The starting design was a 63-residue minibinder of two helices, set against the flagellar protein FliT from Photobacterium. Its first helix lay along the target's helices and supplied most of the interface, while the second touched only here and there. All structures were computed, and every verdict on binding came from a predicted score for the interface, not from a measurement.

Target sequence: MKELTILEKQIEALLALDEYPDDFPEQLEQLVAARHERVKMILADREKLSRETFEDVQQRTRDLKALLEQNKARIRQKLLTAKQGKKSVSVYKMYQK

Starting binder sequence: QSEEEYSAIERLKAMKRAIRILFKADDEFIEKVKEWGKESGNPKSSRKAVKKLIKEMKKWRKQ

Folding the sequences together gives this model.
Amino acid sequence: MKELTILEKQIEALLALDEYPDDFPEQLEQLVAARHERVKMILADREKLSRETFEDVQQRTRDLKALLEQNKARIRQKLLTAKQGKKSVSVYKMYQK
Amino acid sequence: QSEEEYSAIERLKAMKRAIRILFKADDEFIEKVKEWGKESGNPKSSRKAVKKLIKEMKKWRKQ
Repeated sequence: MKELTILEKQIEALLALDEYPDDFPEQLEQLVAARHERVKMILADREKLSRETFEDVQQRTRDLKALLEQNKARIRQKLLTAKQGKKSVSVYKMYQK
Repeated sequence: QSEEEYSAIERLKAMKRAIRILFKADDEFIEKVKEWGKESGNPKSSRKAVKKLIKEMKKWRKQ
């Protein structure tokens, strides 16, 4: 659980930066993948896994989904604002998926 | 110009991939709940919890 918290704090810190580093895509994916591997380890440890721990990990995963969706929407909005200056509505639709 | 657009596109792609990884965790949660349902002898409660998780996962995918 301590290692899970460390990874989550690193993800939150990366997303909170005013300017994203050039390797933001790689850092984000590496941290989230490492968190996923840690989640699998927590769920596999039958001796330590309680209902309370399971529900905590589940809730923290939902919280991260919400945080990533909020940041994705923010980045998408910045892209659309830049595209409006160039008048490209069709490019907007290309990125919706 | 295109440098800012390119960076935003690559960030969006990474965000989508990262969110997909978080959805993979839902599969792990579902399997654990099914496992506990079988072990506990309370299958109605387990099946209800699994259905709730699946509904939440589908709701997230539509966002």

In the middle of the first helix, binder M15, A18 and L22 rested on a largely nonpolar surface that included target F24, L28, V32, L64 and L68. Farther along, binder F29, V33 and W36 gathered around target F54. Salt bridges bordered these patches, with binder R17, D26, E35 and E56 paired to target E29, K65, R46 and R62, respectively. Each mutant was compared with its parent, the best design up to that point.

The mutant R11->Q + E28->L + A49->E came out ahead of the starting design in the prediction and became the parent. Binder Q11 kept the arginine's contacts with target Y20, F24 and I75. Binder L28 lay against target H36 as well as K40, and on the second helix E49 formed a salt bridge to target R51, where alanine had lacked a lasting partner. The added packing and the new charge pair were both plausible contributors, but their effects could not be separated.

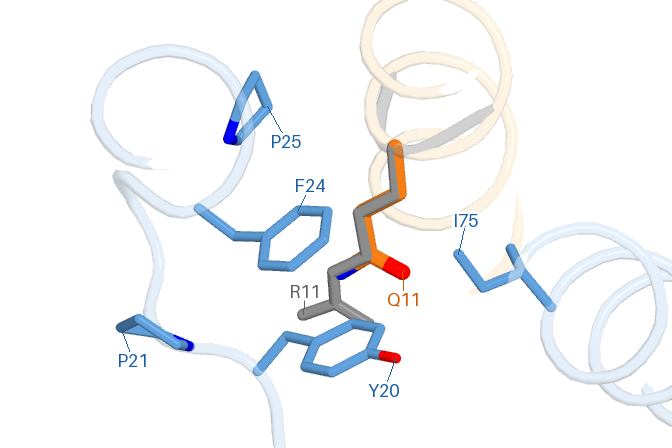
Binder R11->Q near target Y20, F24 and I75, with the old side chain in gray, the new one in orange and target residues in blue. The close-ups each come from a single predicted structure, whose polar contacts are dashed; the description keeps to bonds found in a majority of the models.

A18->R + K32->S was predicted to impair binding severely. The mutant could not be placed reliably on the target, so its contacts were unknown. In the parent, binder A18 sat against target L28 and V32, while binder K32 donated a hydrogen bond to the backbone of target L43. A long, charged arginine probably did not fit the alanine's nonpolar site, although losing the lysine may also have mattered.

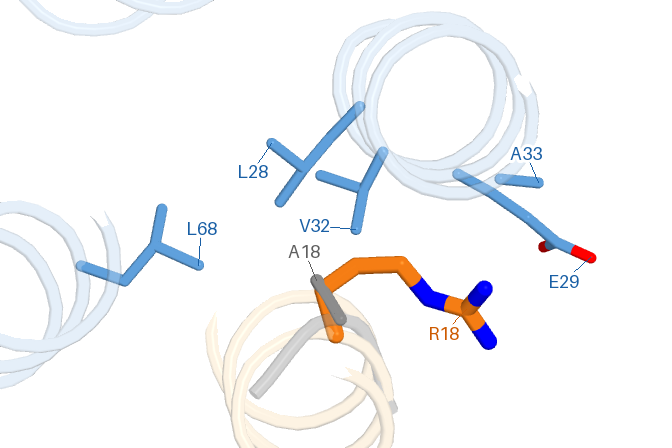
Binder A18->R, with target L28, V32 and L68.

With E10->L + L12->I, the design was superior by the score, and both substitutions were carried forward. Binder position 10 only grazed target P25 with either side chain. Binder I12 retained the leucine's contacts with target K72, I75 and R76 and also reached Y95, while elsewhere binder L28 picked up target L43. Isoleucine's different branching may have suited this surface, though it was never tested alone.

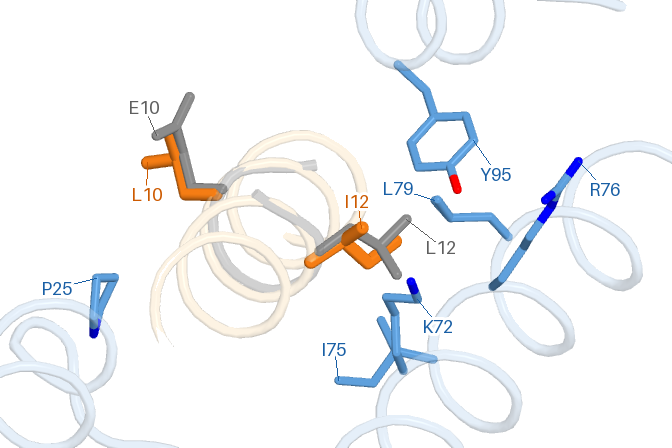
Binder L12->I and E10->L, with target P25, K72, I75, R76 and Y95.

A8->M + F29->Q was less likely to bind than its parent, by the model. Binder M8 extended from target L79 to I75 and K78. Binder Q29, however, gave up the ring's contacts with target V39, V57 and T61, while adding a hydrogen bond to the backbone of target F54. The likely lesson was that these gains could not repay the loss of an aromatic ring from a hydrophobic patch.

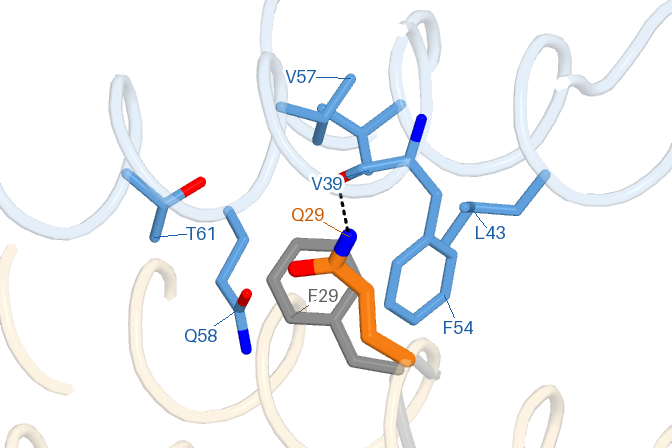
Binder F29->Q among target V39, L43, F54, V57, Q58 and T61.

I19->M + L53->I was predicted to improve binding, and this mutant took over as parent. Binder M19 still met target L68 and E69 and now lay against K65 too. Binder position 53 remained at the fringe, just brushing target Q58. Flexible methionine can follow the hydrocarbon stem of a lysine, which made M19 the more natural explanation, though an unproven one.

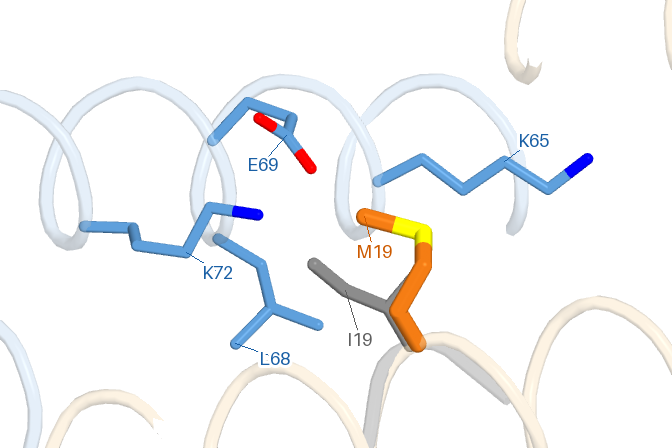
Binder I19->M beside target K65, L68, E69 and K72.

The prediction for M15->L + Q63->N was about level with the parent, which stayed in place. Binder L15 kept target F24, L68 and K72, lost Y20 and N71, and gained L28. At the binder's tail, N63 made a backbone hydrogen bond with target K72. Binder position 15 seemed able to accept another nonpolar side chain of similar size.

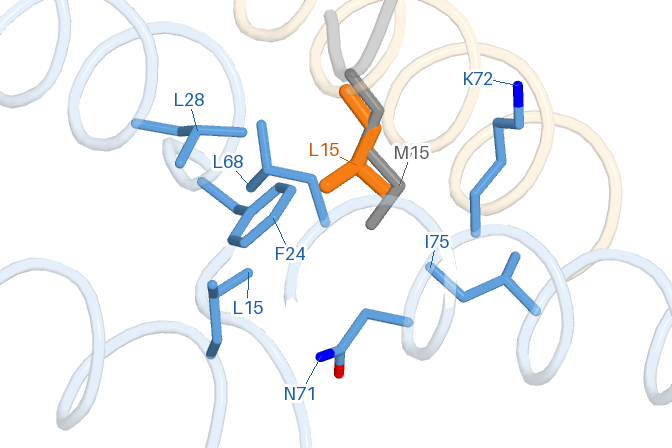
Binder M15->L, with target F24, L28, L68, N71 and K72.

F23->Y + F29->M + W60->F came out behind in the prediction. Binder Y23 still met target K65, and binder M29 touched the same residues as the phenylalanine had. Binder F60 met target R62 in place of the tryptophan's partners, K65, A66 and E69. The smaller ring may have left useful surface uncovered, but methionine could also have fitted less snugly among unchanged neighbors.

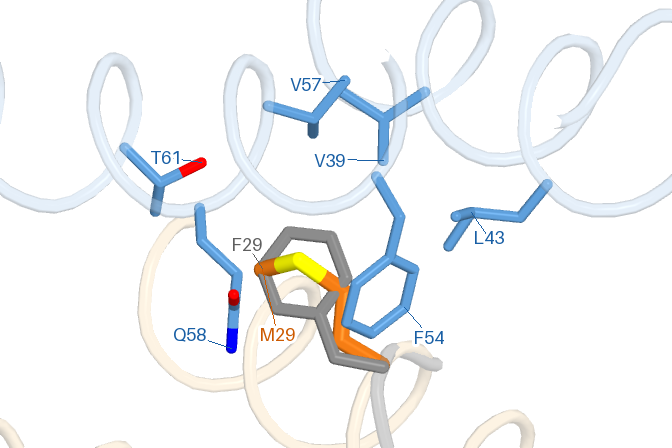
Binder F29->M among target L43, F54, V57, Q58 and T61.

L22->A + K32->L + E39->V left the score essentially unchanged and was not kept. Binder A22 only skimmed target V32, T61, L64 and K65, against which leucine had been well seated. Binder L32 lost the hydrogen bond to target L43 but lay against R46, L49 and F54, and binder V39 gave up a salt bridge to target R46. The contacts did not explain why so much loss cost so little, unless the new leucine compensated.

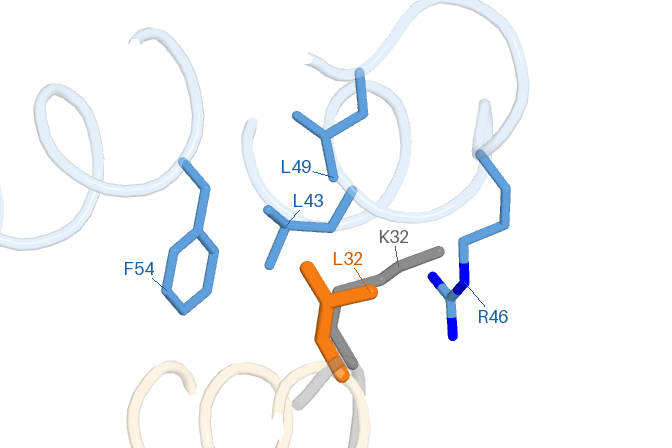
Binder K32->L, with target L43, R46, L49 and F54.

By the model, K16->S + E35->S was about as likely to bind as the parent, which was retained. Binder S16 removed a positive charge from the vicinity of target R76 and formed a hydrogen bond to target K72. Binder S35 lost the salt bridge to target R46. A gain and a loss may have cancelled, or neither may have mattered much.

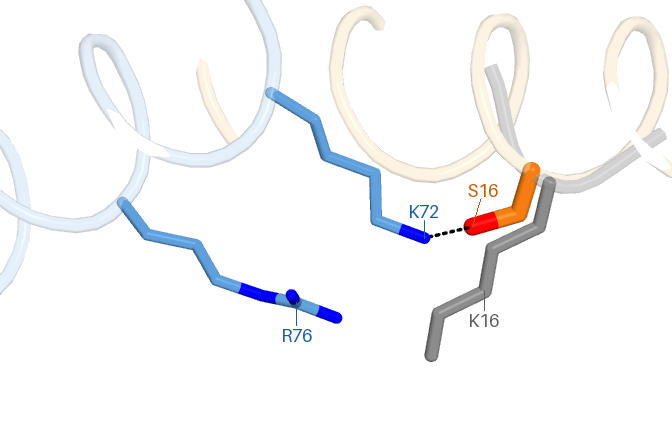
Binder K16->S near target K72 and R76.

Q11->S + A18->P + K32->L made no clear difference to predicted binding and was set aside. Binder S11 stayed against target Y20 and F24, and binder L32 again exchanged its contacts with target L43 for packing against R46. Binder P18 held target L28 and V32, trading L68 for E29. Proline usually strains a helix, but its compact, nonpolar ring apparently suited this site well enough.

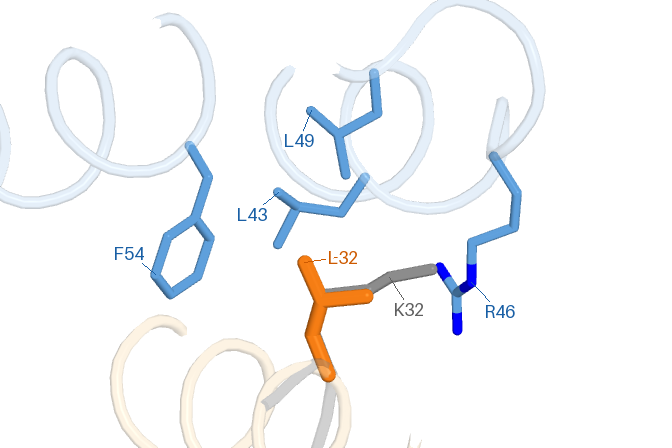
Binder K32->L beside target L43, R46, L49 and F54.

E3->P + E5->S was inferior by the score. Binder position 3 had no lasting contact before or after, while S5 largely withdrew from target L79, on which the glutamate had rested. Lost packing was one possible cause. Others were a proline disturbing the start of the helix and the removal of negative charge near a lysine-rich stretch of the target.

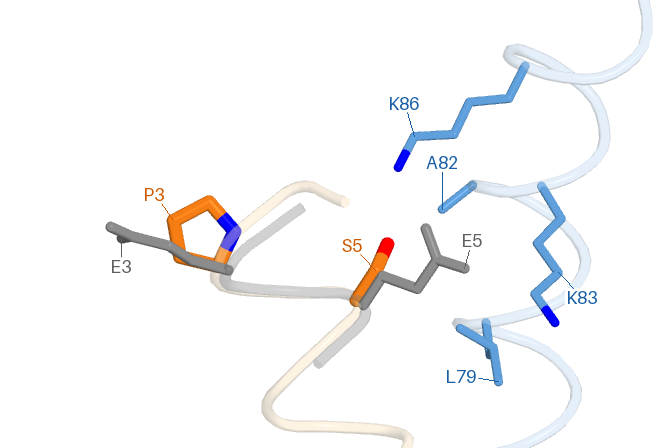
Binder E5->S and E3->P, with target L79, A82, K83 and K86.

Q11->R + K24->N fell behind the parent in the prediction. The restored binder R11 lay against target Y20 and F24 and added a hydrogen bond to the Y20 backbone, while binder position 24 hardly reached target H36 in either form. Nearby, binder M15 lost target Y20 and binder M19 lost target E69. Arginine may have unsettled the neighboring packing, and an extra hydrogen bond was evidently no guarantee of progress.

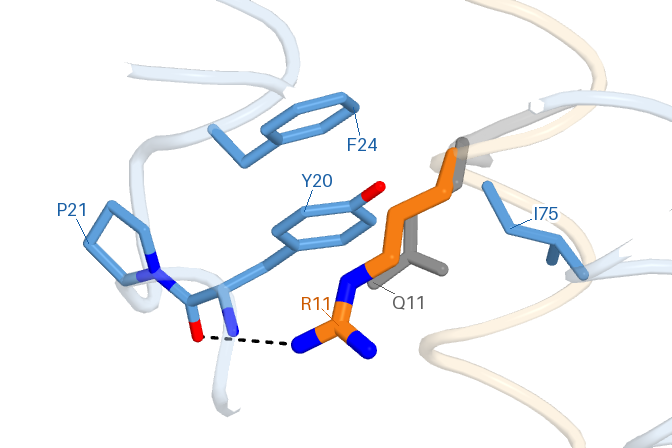
Binder Q11->R near target Y20, P21, F24 and I75.

R17->P + L22->I was far less likely to bind, by the model. Binder P17 still touched target E29 but could not form the salt bridge, and binder I22 lost target V32. Since even alanine had been tolerated at binder position 22 in another combination, suspicion fell mainly on the proline. It removed both a charge pair and a backbone hydrogen-bond donor, although the neutral mutant carrying P18 argued against a blanket ban on proline in this helix.

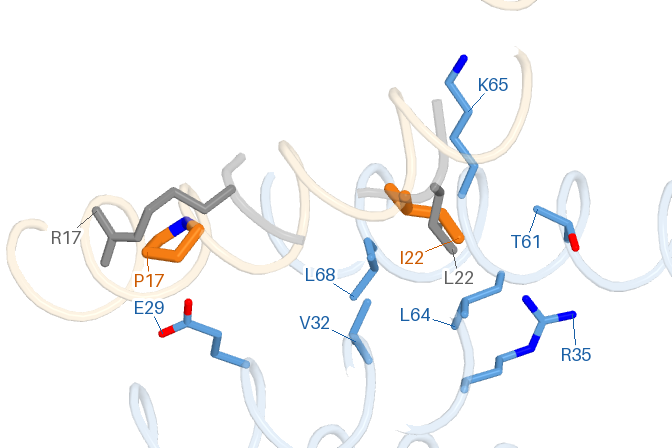
Binder L22->I and R17->P, with target E29, V32, T61, L64, K65 and L68.

A8->V + I21->V + E35->R roughly tied with the parent in the prediction and did not replace it. Binder V8 settled against target I75 and L79, which alanine had only brushed, while the shorter binder V21 kept target V32 and H36 but lost A33. Binder R35 abandoned the salt bridge to target R46. That bridge had again been lost without a net penalty, perhaps because binder E39 also paired with the same arginine.

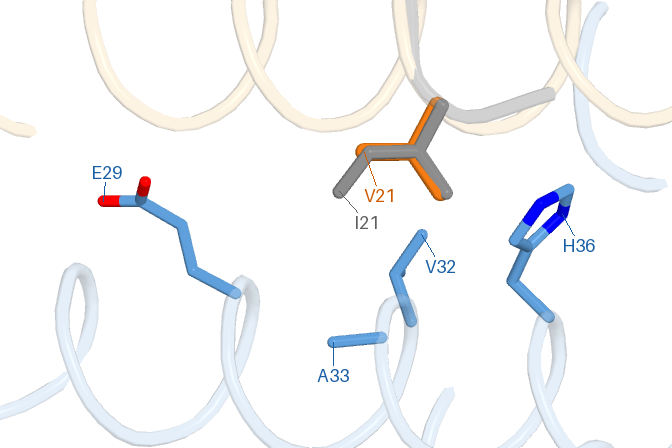
Binder I21->V beside target V32, A33 and H36.

For E5->S + L10->A + F23->L, the score was far inferior to the parent's. Binder S5 again drew back from target L79, and binder A10 remained marginal to target P25. Binder L23 still met target K65, but that lysine lost both its salt bridge with binder D26 and its contact with binder W60. The phenylalanine may have organized this cluster, although the serine could have shared the blame.

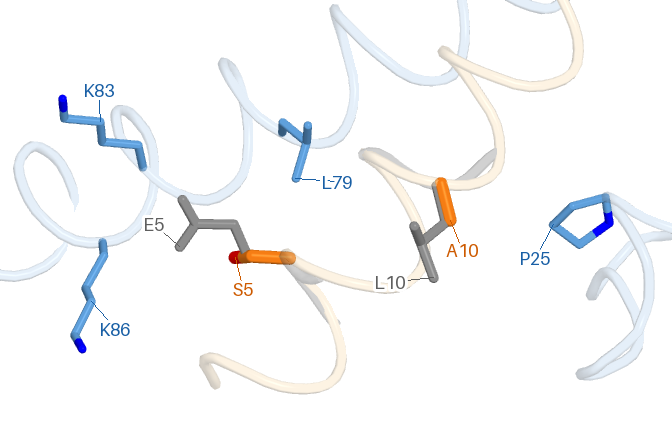
Binder E5->S and L10->A, with target P25, L79, K83 and K86.

M19->F + E49->D was predicted to impair binding. Binder F19 kept target K65, L68 and E69, and binder D49 kept the salt bridge to target R51, so the contacts explained little beyond some lost packing between binder K32 and target L43. A rigid ring or a shorter acid might have reached the same partners with poorer geometry.

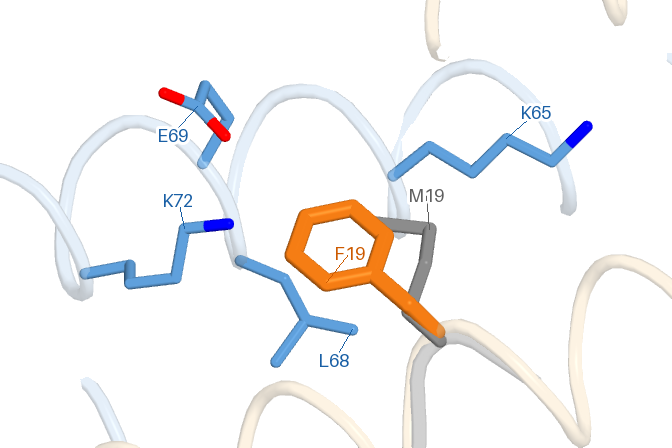
Binder M19->F near target K65, L68, E69 and K72.

E5->S + M15->L + A18->G came out far behind in the prediction. Binder S5 had little hold on target L79, and binder L15 exchanged target Y20 for L28. Binder G18 lost target L28 and scarcely reached V32 and L68. Leucine had been tolerated earlier at binder position 15, so the likelier causes were the serine and the glycine, which removed a well-seated methyl group and tends to loosen helices.

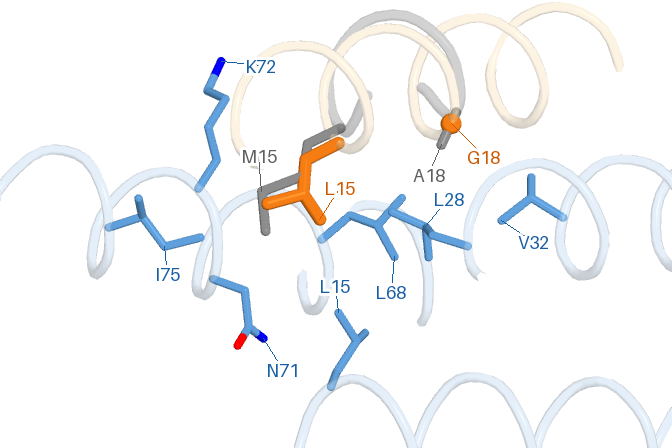
Binder M15->L and A18->G, with target L28, V32, L68, N71 and K72.

The best design overall was the parent established by I19->M + L53->I. In full it carried E10->L + R11->Q + L12->I + I19->M + E28->L + A49->E + L53->I. It came out far ahead of the starting design in the prediction, and its interface was modelled with confidence.

Final binder sequence: QSEEEYSAILQIKAMKRAMRILFKADDLFIEKVKEWGKESGNPKSSRKEVKKIIKEMKKWRKQ

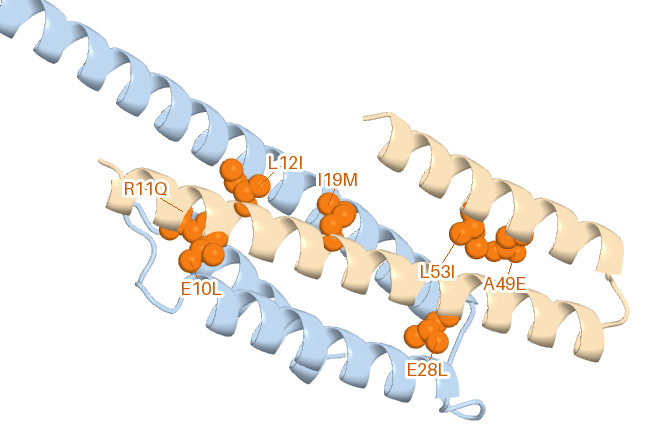
The whole final complex, with the target in pale blue, the binder in pale orange and the side chains that differ from the start as orange spheres.

Taken together, the predictions favored a long nonpolar face on the binder's first helix. It ran from I12 against target I75, through methionine or leucine at binder position 15, to a compact residue at 18 facing target L28 and V32 and a flexible M19 beside target K65 and L68. It continued with binder L28 near target H36 and K40, and an aromatic binder F29 against target F54 and V57. Around target K65, the predictions favored keeping binder F23, D26 and W60 together. At the edges, the preferred binder had E5 and Q11, with R17 opposite target E29 and E49 opposite target R51.

Binder positions 16, 21 and 35 appeared more forgiving, as did alanine at 22 when accompanied by leucine at 32. The disfavored mutants suggested avoiding arginine or glycine at 18, proline at 17, serine at 5, and replacement of the aromatic residues at 23, 29 and 60. Because every substitution came with others, each of these preferences remained an inference from combined predictions.